The target was the ribonuclease VapC.

Target sequence: MILVDTSIWIDHLRRGDRQLATLLEAGEVVCHPFVIGELACGRLARRRVILELLHALPRTGQAEHDEILMFIEERRLDGGGIGLIDAHILWAAVTQSHELWTRDARLRRIASRLGVAFGKG

Starting nanobody, numbered sequentially along the chain: QVQLQESGGGLVQPGGSLRLSCAASGFTLSSYSMSWVRQAPGEGREWVSTILRRRGYTYYADSVKGRFTIARDNVKNTLYLLMDSLKSDDTAVYYCARLDMLYFEFDYWGQGTQVTVSS

Folding the sequences together gives this model.
Amino acid sequence: MILVDTSIWIDHLRRGDRQLATLLEAGEVVCHPFVIGELACGRLARRRVILELLHALPRTGQAEHDEILMFIEERRLDGGGIGLIDAHILWAAVTQSHELWTRDARLRRIASRLGVAFGKG
Amino acid sequence: QVQLQESGGGLVQPGGSLRLSCAASGFTLSSYSMSWVRQAPGEGREWVSTILRRRGYTYYADSVKGRFTIARDNVKNTLYLLMDSLKSDDTAVYYCARLDMLYFEFDYWGQGTQVTVSS
Repeated sequence: MILVDTSIWIDHLRRGDRQLATLLEAGEVVCHPFVIGELACGRLARRRVILELLHALPRTGQAEHDEILMFIEERRLDGGGIGLIDAHILWAAVTQSHELWTRDARLRRIASRLGVAFGKG
Repeated sequence: QVQLQESGGGLVQPGGSLRLSCAASGFTLSSYSMSWVRQAPGEGREWVSTILRRRGYTYYADSVKGRFTIARDNVKNTLYLLMDSLKSDDTAVYYCARLDMLYFEFDYWGQGTQVTVSS
């Protein structure tokens, strides 16, 4: 499935994204709980309805803290300019066989290195 | 030109069942994702259920999961909400709405139909 990160969701909620709309209509989108959390920290029009729809989408699993620390070390994610939430998203994409869609160039570069980048190699 | 008209609401006792209908005109129902949204007295709107235009996947709010079923009839161009095991908390005006996935918003709404669950 396609794991969509916060940057893509923000653009979609603000101005629409035809590719995301197509994937949503096909039931091919999965959400990470922390992406929903980041969106909840933002300003959302029709907040209650949007958050309920996001929670109804298929959800990824979530790593335990020690799992993420091991994943960061094993996959050499340190020093790549990504944060802890990005590592969680990468963990879900790698371990649960999802393709990660992001506009963040640093996260996309790491996703490509790990073989999980959506839309290209 | 797009119109949505709900019907089938009424007074029902707890544990009872109702079927809501939403007749669509001015567009083909199966070409769009469609939702039911409800509003209880003194509260904001609460999303209830969605059926996707492609593949017909259905999603439900936790509060109604297992009790409500969304369905569509492409011949009659009509959306349904089958409500079983109704509770007093289900009392609300129920709206059908067309979901625009491009903007993740509801672009057309019906007038609503009242559902009242009381002993």

All structures here were predicted and all binding outcomes inferred from them, with nothing measured.

## Mutant 1: Met101Phe

Met101, in the binder's CDR3 loop, lay against target Ala21, Leu24 and Glu25 and made a backbone hydrogen bond to His12. For Met101Phe, the model expected binding to rise. Phenylalanine kept the same contacts, so its rigid ring may simply have covered this helical surface better than flexible methionine. The mutation entered the parent sequence.

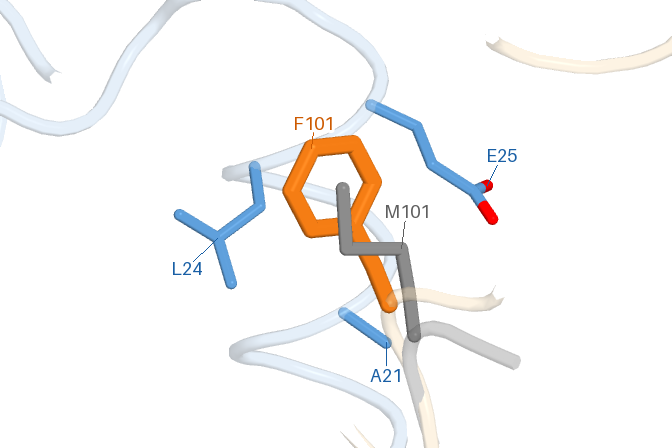
Met101Phe, with the old side chain in gray, the new one in orange, and target Ala21, Leu24 and Glu25 in blue. Throughout, dashed lines are the polar contacts of just the one model drawn; a bond that most other predictions lack is treated as absent in the text.

## Mutant 2: Phe104Trp

Phe104 of CDR3 sat among target Trp9, Leu13, Leu24, Ile50, Leu53 and Leu54, its backbone hydrogen-bonded to Arg46. The predicted effect of Phe104Trp on binding was strongly negative. Tryptophan touched the same hydrophobic residues and bonded to the backbone of target Ile50, but lost the Arg46 bond. The larger ring probably crowded the pocket and displaced the loop.

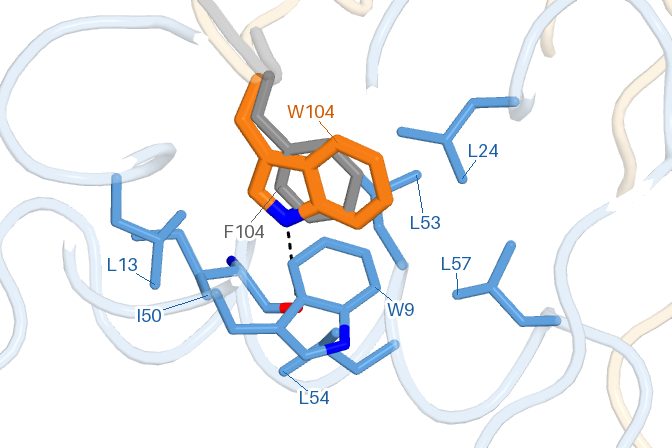
Phe104Trp among target Trp9, Leu13, Leu24, Ile50, Leu53 and Leu54.

## Mutant 3: Ser33Arg

Ser33 of CDR1 only grazed target Glu25. When Ser33Arg was modeled, the complex was severely destabilized. The mutant could not be placed reliably, leaving no contacts to interpret. Although arginine can pair with glutamate, there may have been no room for so long a side chain.

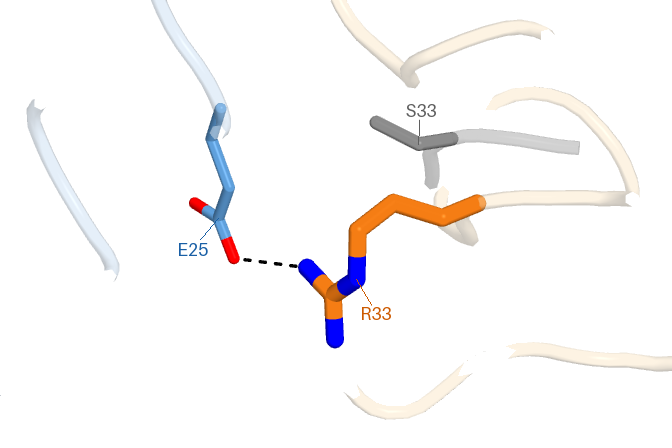
Ser33Arg beside target Glu25.

## Mutant 4: Arg54Val

Arg54 of CDR2 rested on target Glu25 and Ala26. Introducing Arg54Val was predicted to raise binding. Valine kept this packing and added a hydrogen bond between its backbone and that of Glu25. The arginine had no salt bridge to lose, and a compact, branched residue may have let the loop settle closer. The mutation was carried forward.

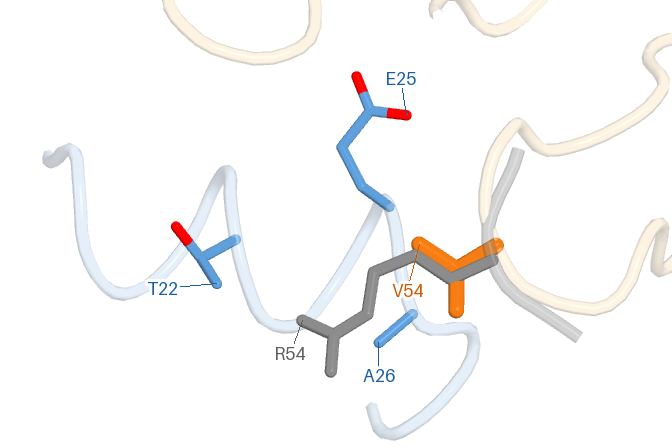
Arg54Val with target Thr22, Glu25 and Ala26.

## Mutant 5: Leu52Phe

Leu52 of CDR2 made only faint contact with target Leu24, Glu25 and Gly27. With Leu52Phe, the model expected stronger binding. The ring packed against target Gly27 and Leu57. Binder Arg53 also gained a backbone-to-backbone hydrogen bond with target Glu25, and binder Phe101 reached target Leu57. Glycine leaves room for a flat ring, and filling that space probably seated both loops better. Phe52 joined the parent sequence.

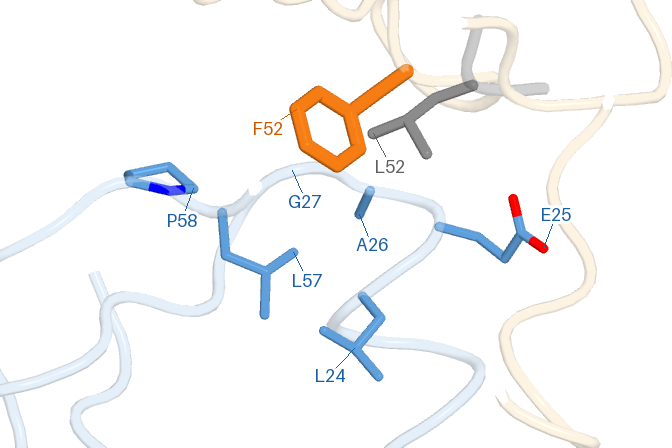
Leu52Phe with target Leu24, Glu25, Gly27 and Leu57.

## Mutant 6: Tyr59Val

Tyr59 of CDR2 leaned on target Pro58. The computed effect of Tyr59Val on binding was negative. Valine still touched the proline, and binder Trp47 gained contact with target His55, so the contacts did not explain the loss. Aromatic rings stack well on proline, and valine may have offered a poorer surface.

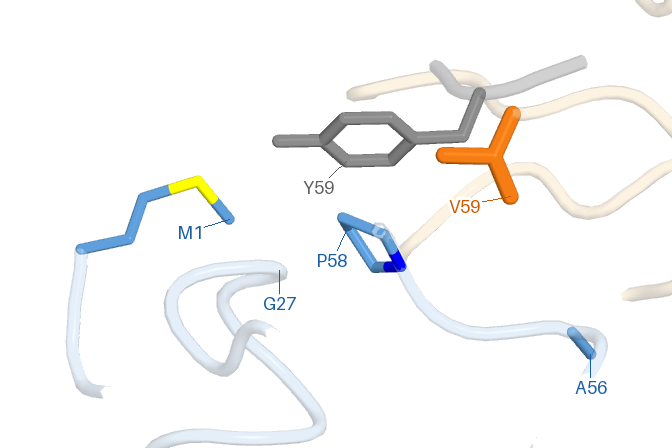
Tyr59Val with target Gly27, Ala56 and Pro58.

## Mutant 7: Phe52Arg

Binder Phe52 lay against target Gly27 and Leu57. Modeling Phe52Arg left the complex greatly destabilized. No dependable binding arrangement emerged. A plausible cause was the cost of burying a charge on the nonpolar patch that the ring had covered.

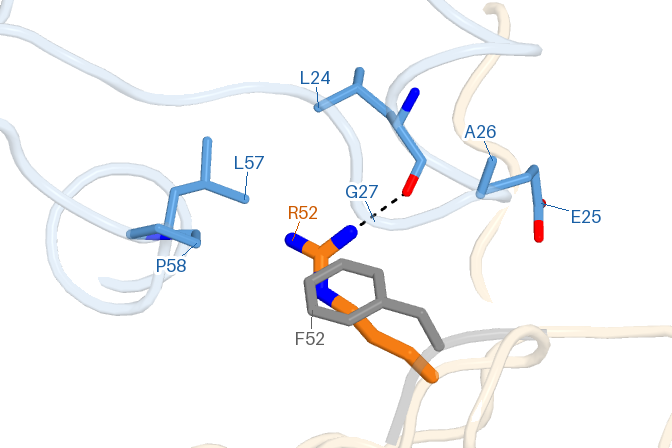
Phe52Arg with target Leu24, Glu25, Gly27 and Leu57.

## Mutant 8: Arg55Pro

Arg55 of CDR2 formed a salt bridge with target Glu28. Introducing Arg55Pro was predicted to lower binding sharply. Proline made no lasting contact, and binder Val54 lost its packing against target Glu25, although binder Phe52 picked up target Leu24. Both the missing charge pair and proline's constraint on the loop backbone could have contributed.

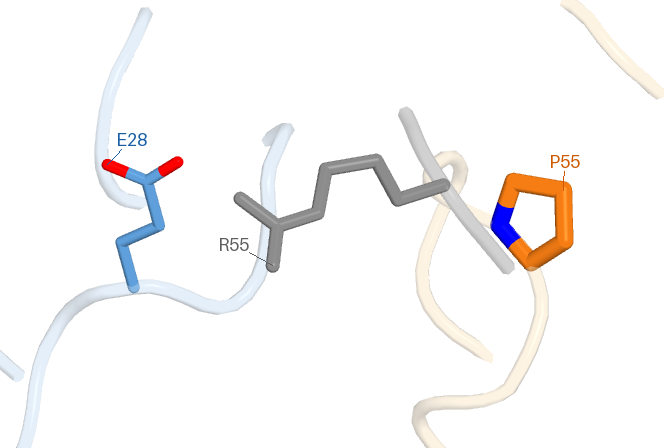
Arg55Pro beside target Glu28.

## Mutant 9: Leu102Thr

Leu102 of CDR3 covered target Gly16, Arg18 and Ala21. For Leu102Thr, the model expected binding to fall. Threonine merely brushed target His12 and Ala21. Being shorter and more polar, it apparently could not span this stretch of loop and helix as leucine had.

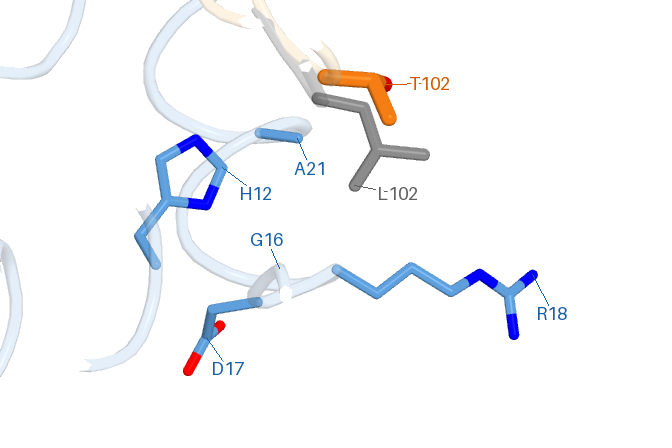
Leu102Thr with target His12, Gly16, Arg18 and Ala21.

## Mutant 10: Tyr59Ala

The parent sequence still had Tyr59 against target Pro58. The effect of Tyr59Ala on predicted binding was strongly negative. Alanine lost the proline and scarcely reached target Ala56. Set beside the milder loss with valine, this suggested that the cost grew as more of the side chain was removed.

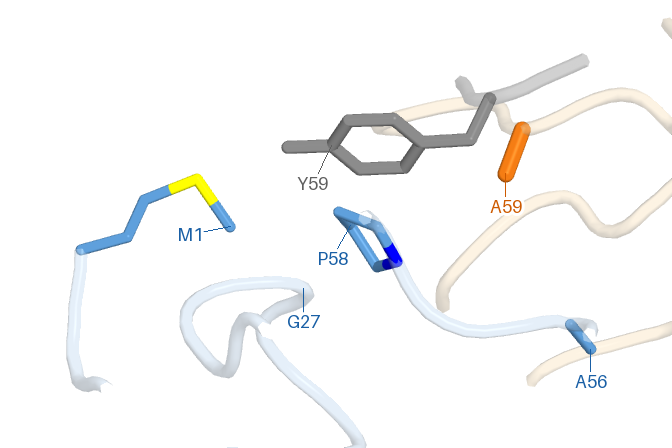
Tyr59Ala with target Gly27, Ala56 and Pro58.

## Mutant 11: Phe101Asn

Binder Phe101 contacted target Leu24, Glu25 and Leu57, with its backbone bonded to His12. When Phe101Asn was modeled, the complex became much less stable. The mutant's position on the target was too uncertain to assign contacts. Small, polar asparagine presumably lacked the nonpolar surface that methionine and phenylalanine had supplied.

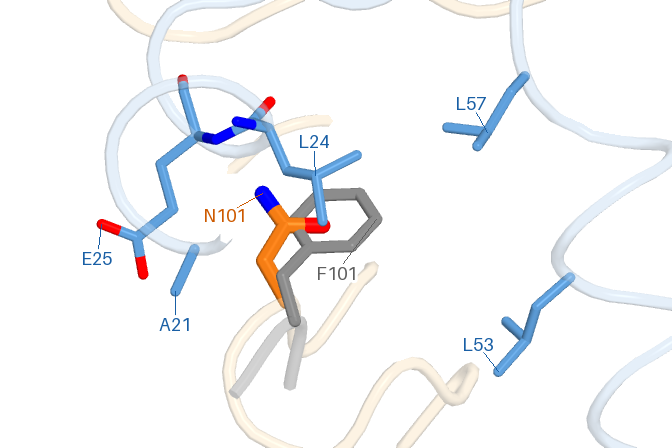
Phe101Asn with target Ala21, Leu24, Glu25 and Leu57.

## Mutant 12: Phe104Val

Binder Phe104 occupied the pocket lined by target Trp9, Leu13, Leu24, Ile50, Leu53 and Leu54. Introducing Phe104Val was expected to leave binding roughly intact. Valine kept much of the packing but lost target Leu24, Leu54 and the backbone bond to Arg46. Binder Leu102 also lost target Gly16 and Ala21, while binder Trp109 gained target Glu52. A smaller hydrophobic residue seemed sufficient, though the contacts did not show why these losses cost so little. The parent sequence kept Phe104.

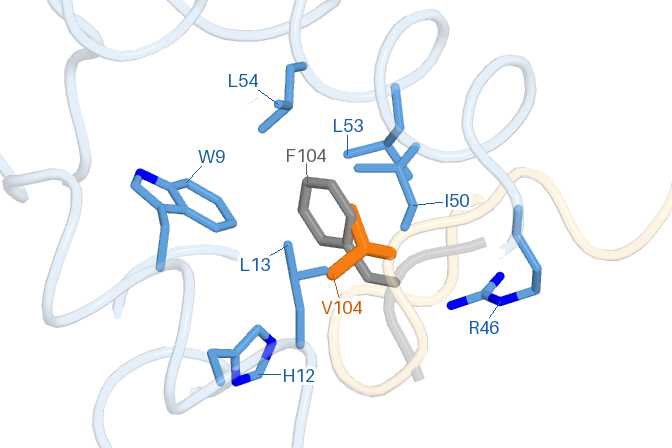
Phe104Val with target Trp9, Leu13, Arg46, Ile50, Leu53 and Leu54.

## Mutant 13: Phe101Tyr

The ring of binder Phe101 lay across target Leu24, Glu25 and Leu57. For Phe101Tyr, the model expected binding to rise. Tyrosine preserved this packing and the backbone bond to target His12. Elsewhere, binder Tyr59 gained a hydrogen bond to the backbone of target Leu57, and binder Leu99 lost contact with target Leu53. The new hydroxyl had no evident partner, so the benefit may have come from a small shift in seating. Tyr101 was carried forward.

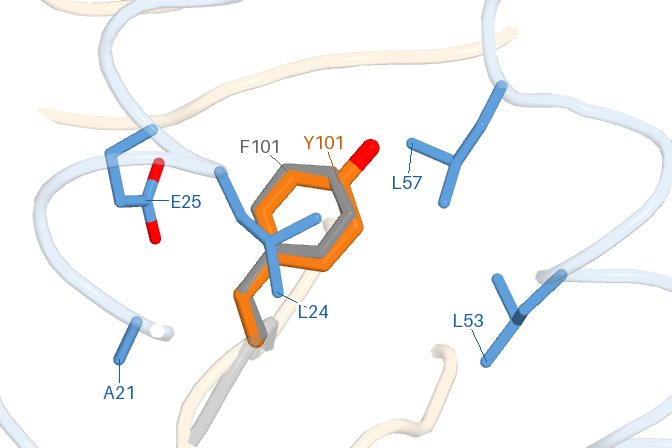
Phe101Tyr with target Ala21, Leu24, Glu25 and Leu57.

## Mutant 14: Glu105Thr

Glu105 of CDR3 had only marginal contact with target Arg46, Val49 and Leu53. The predicted effect of Glu105Thr on binding was about neutral. Threonine skimmed the same residues. Glu105 had formed a salt bridge with target Arg46 in the starting design, but by this stage its charge appeared to matter little. The mutation was not retained.

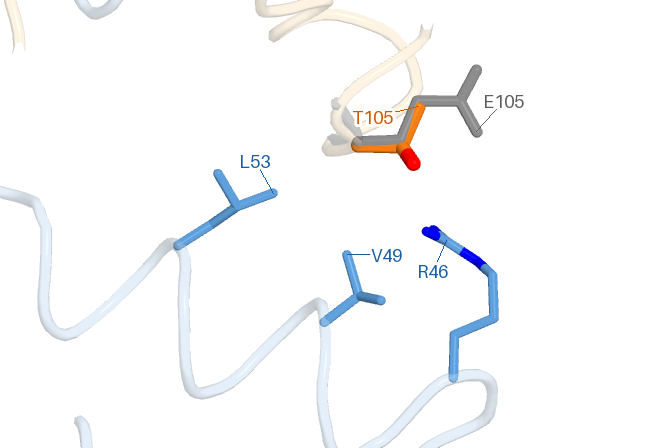
Glu105Thr with target Arg46, Val49 and Leu53.

## Mutant 15: Phe52Met

Binder Phe52 still spanned target Gly27 and Leu57. When Phe52Met was modeled, the complex was strongly destabilized. Methionine only lightly touched target Leu24 and Gly27. Binder Arg53 lost its backbone bond with target Glu25, and binder Tyr59 lost target Ala56 and its bond to target Leu57. New contacts from binder Leu99 and Tyr101, to target Leu53 and Ala21 respectively, did not compensate. As with leucine, hydrophobicity alone seemed insufficient, and the ring probably braced the surrounding loop.

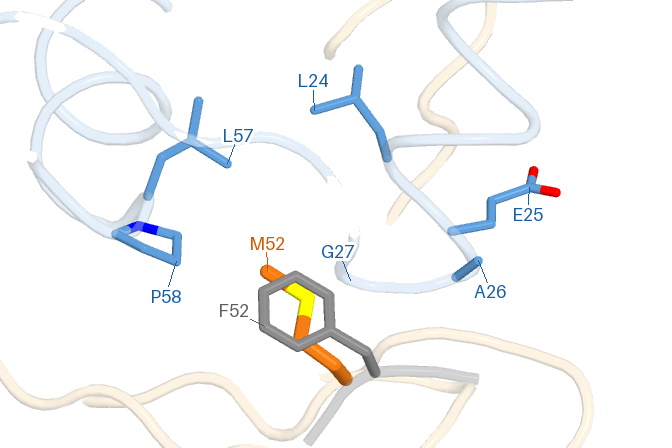
Phe52Met with target Leu24, Glu25, Gly27 and Leu57.

## Mutant 16: Phe104Tyr

Binder Phe104 remained in its hydrophobic pocket, with a backbone bond to target Arg46. Introducing Phe104Tyr was predicted to lower binding. Tyrosine kept those contacts and added hydrogen bonds to the backbone of target Leu53 and Leu54. However, binder Phe52 and Tyr101 both lost target Leu57, although Tyr101 gained target Ala21. The hydroxyl may have been costly to bury, and its extra length may have nudged the neighboring rings away. As with tryptophan, new hydrogen bonding did not make a larger residue favorable.

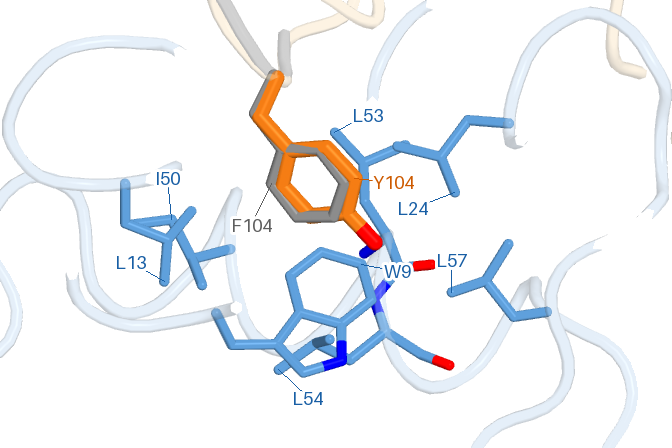
Phe104Tyr with target Trp9, Leu13, Ile50, Leu53, Leu54 and Leu57.

## Final design

The best design was mutant 13, which carried Leu52Phe, Arg54Val and Met101Tyr, the last reached by way of phenylalanine. It was predicted to bind far better than the starting nanobody, and its interface was modeled with confidence.

Final sequence: QVQLQESGGGLVQPGGSLRLSCAASGFTLSSYSMSWVRQAPGEGREWVSTIFRVRGYTYYADSVKGRFTIARDNVKNTLYLLMDSLKSDDTAVYYCARLDYLYFEFDYWGQGTQVTVSS

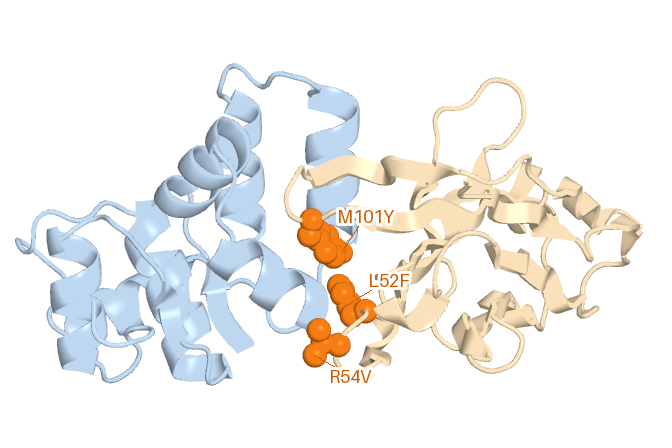
The final complex, with the target in pale blue, the binder in pale orange, and side chains that differ from the start as orange spheres.

## What the predictions favored against VapC

The predictions favored aromatic rings around target Leu57: phenylalanine at binder position 52, tyrosine at 101, and tyrosine at 59, against target Pro58. At binder position 104, the pocket between the target's helices accepted phenylalanine or valine, and at 102 leucine was preferred to threonine.

Polar contacts bordered this packing. In the final model, target Glu25 was held by a hydrogen bond from binder Ser33, a salt bridge from binder Arg53, and the backbones of Arg53 and Val54, where valine was favored over arginine. Binder Arg55 paired with target Glu28. Framework Arg45 and Asp62 formed salt bridges with target Glu52 and Arg59, respectively, but no mutation tested their importance. Binder position 105 tolerated either glutamate or threonine.

In the binder, the predictions argued against replacing the rings at 52, 59 or 101 with smaller, flexible or charged side chains, and against arginine at 33 or proline at 55. They also disfavored residues larger than phenylalanine at 104, even when these brought new hydrogen bonds.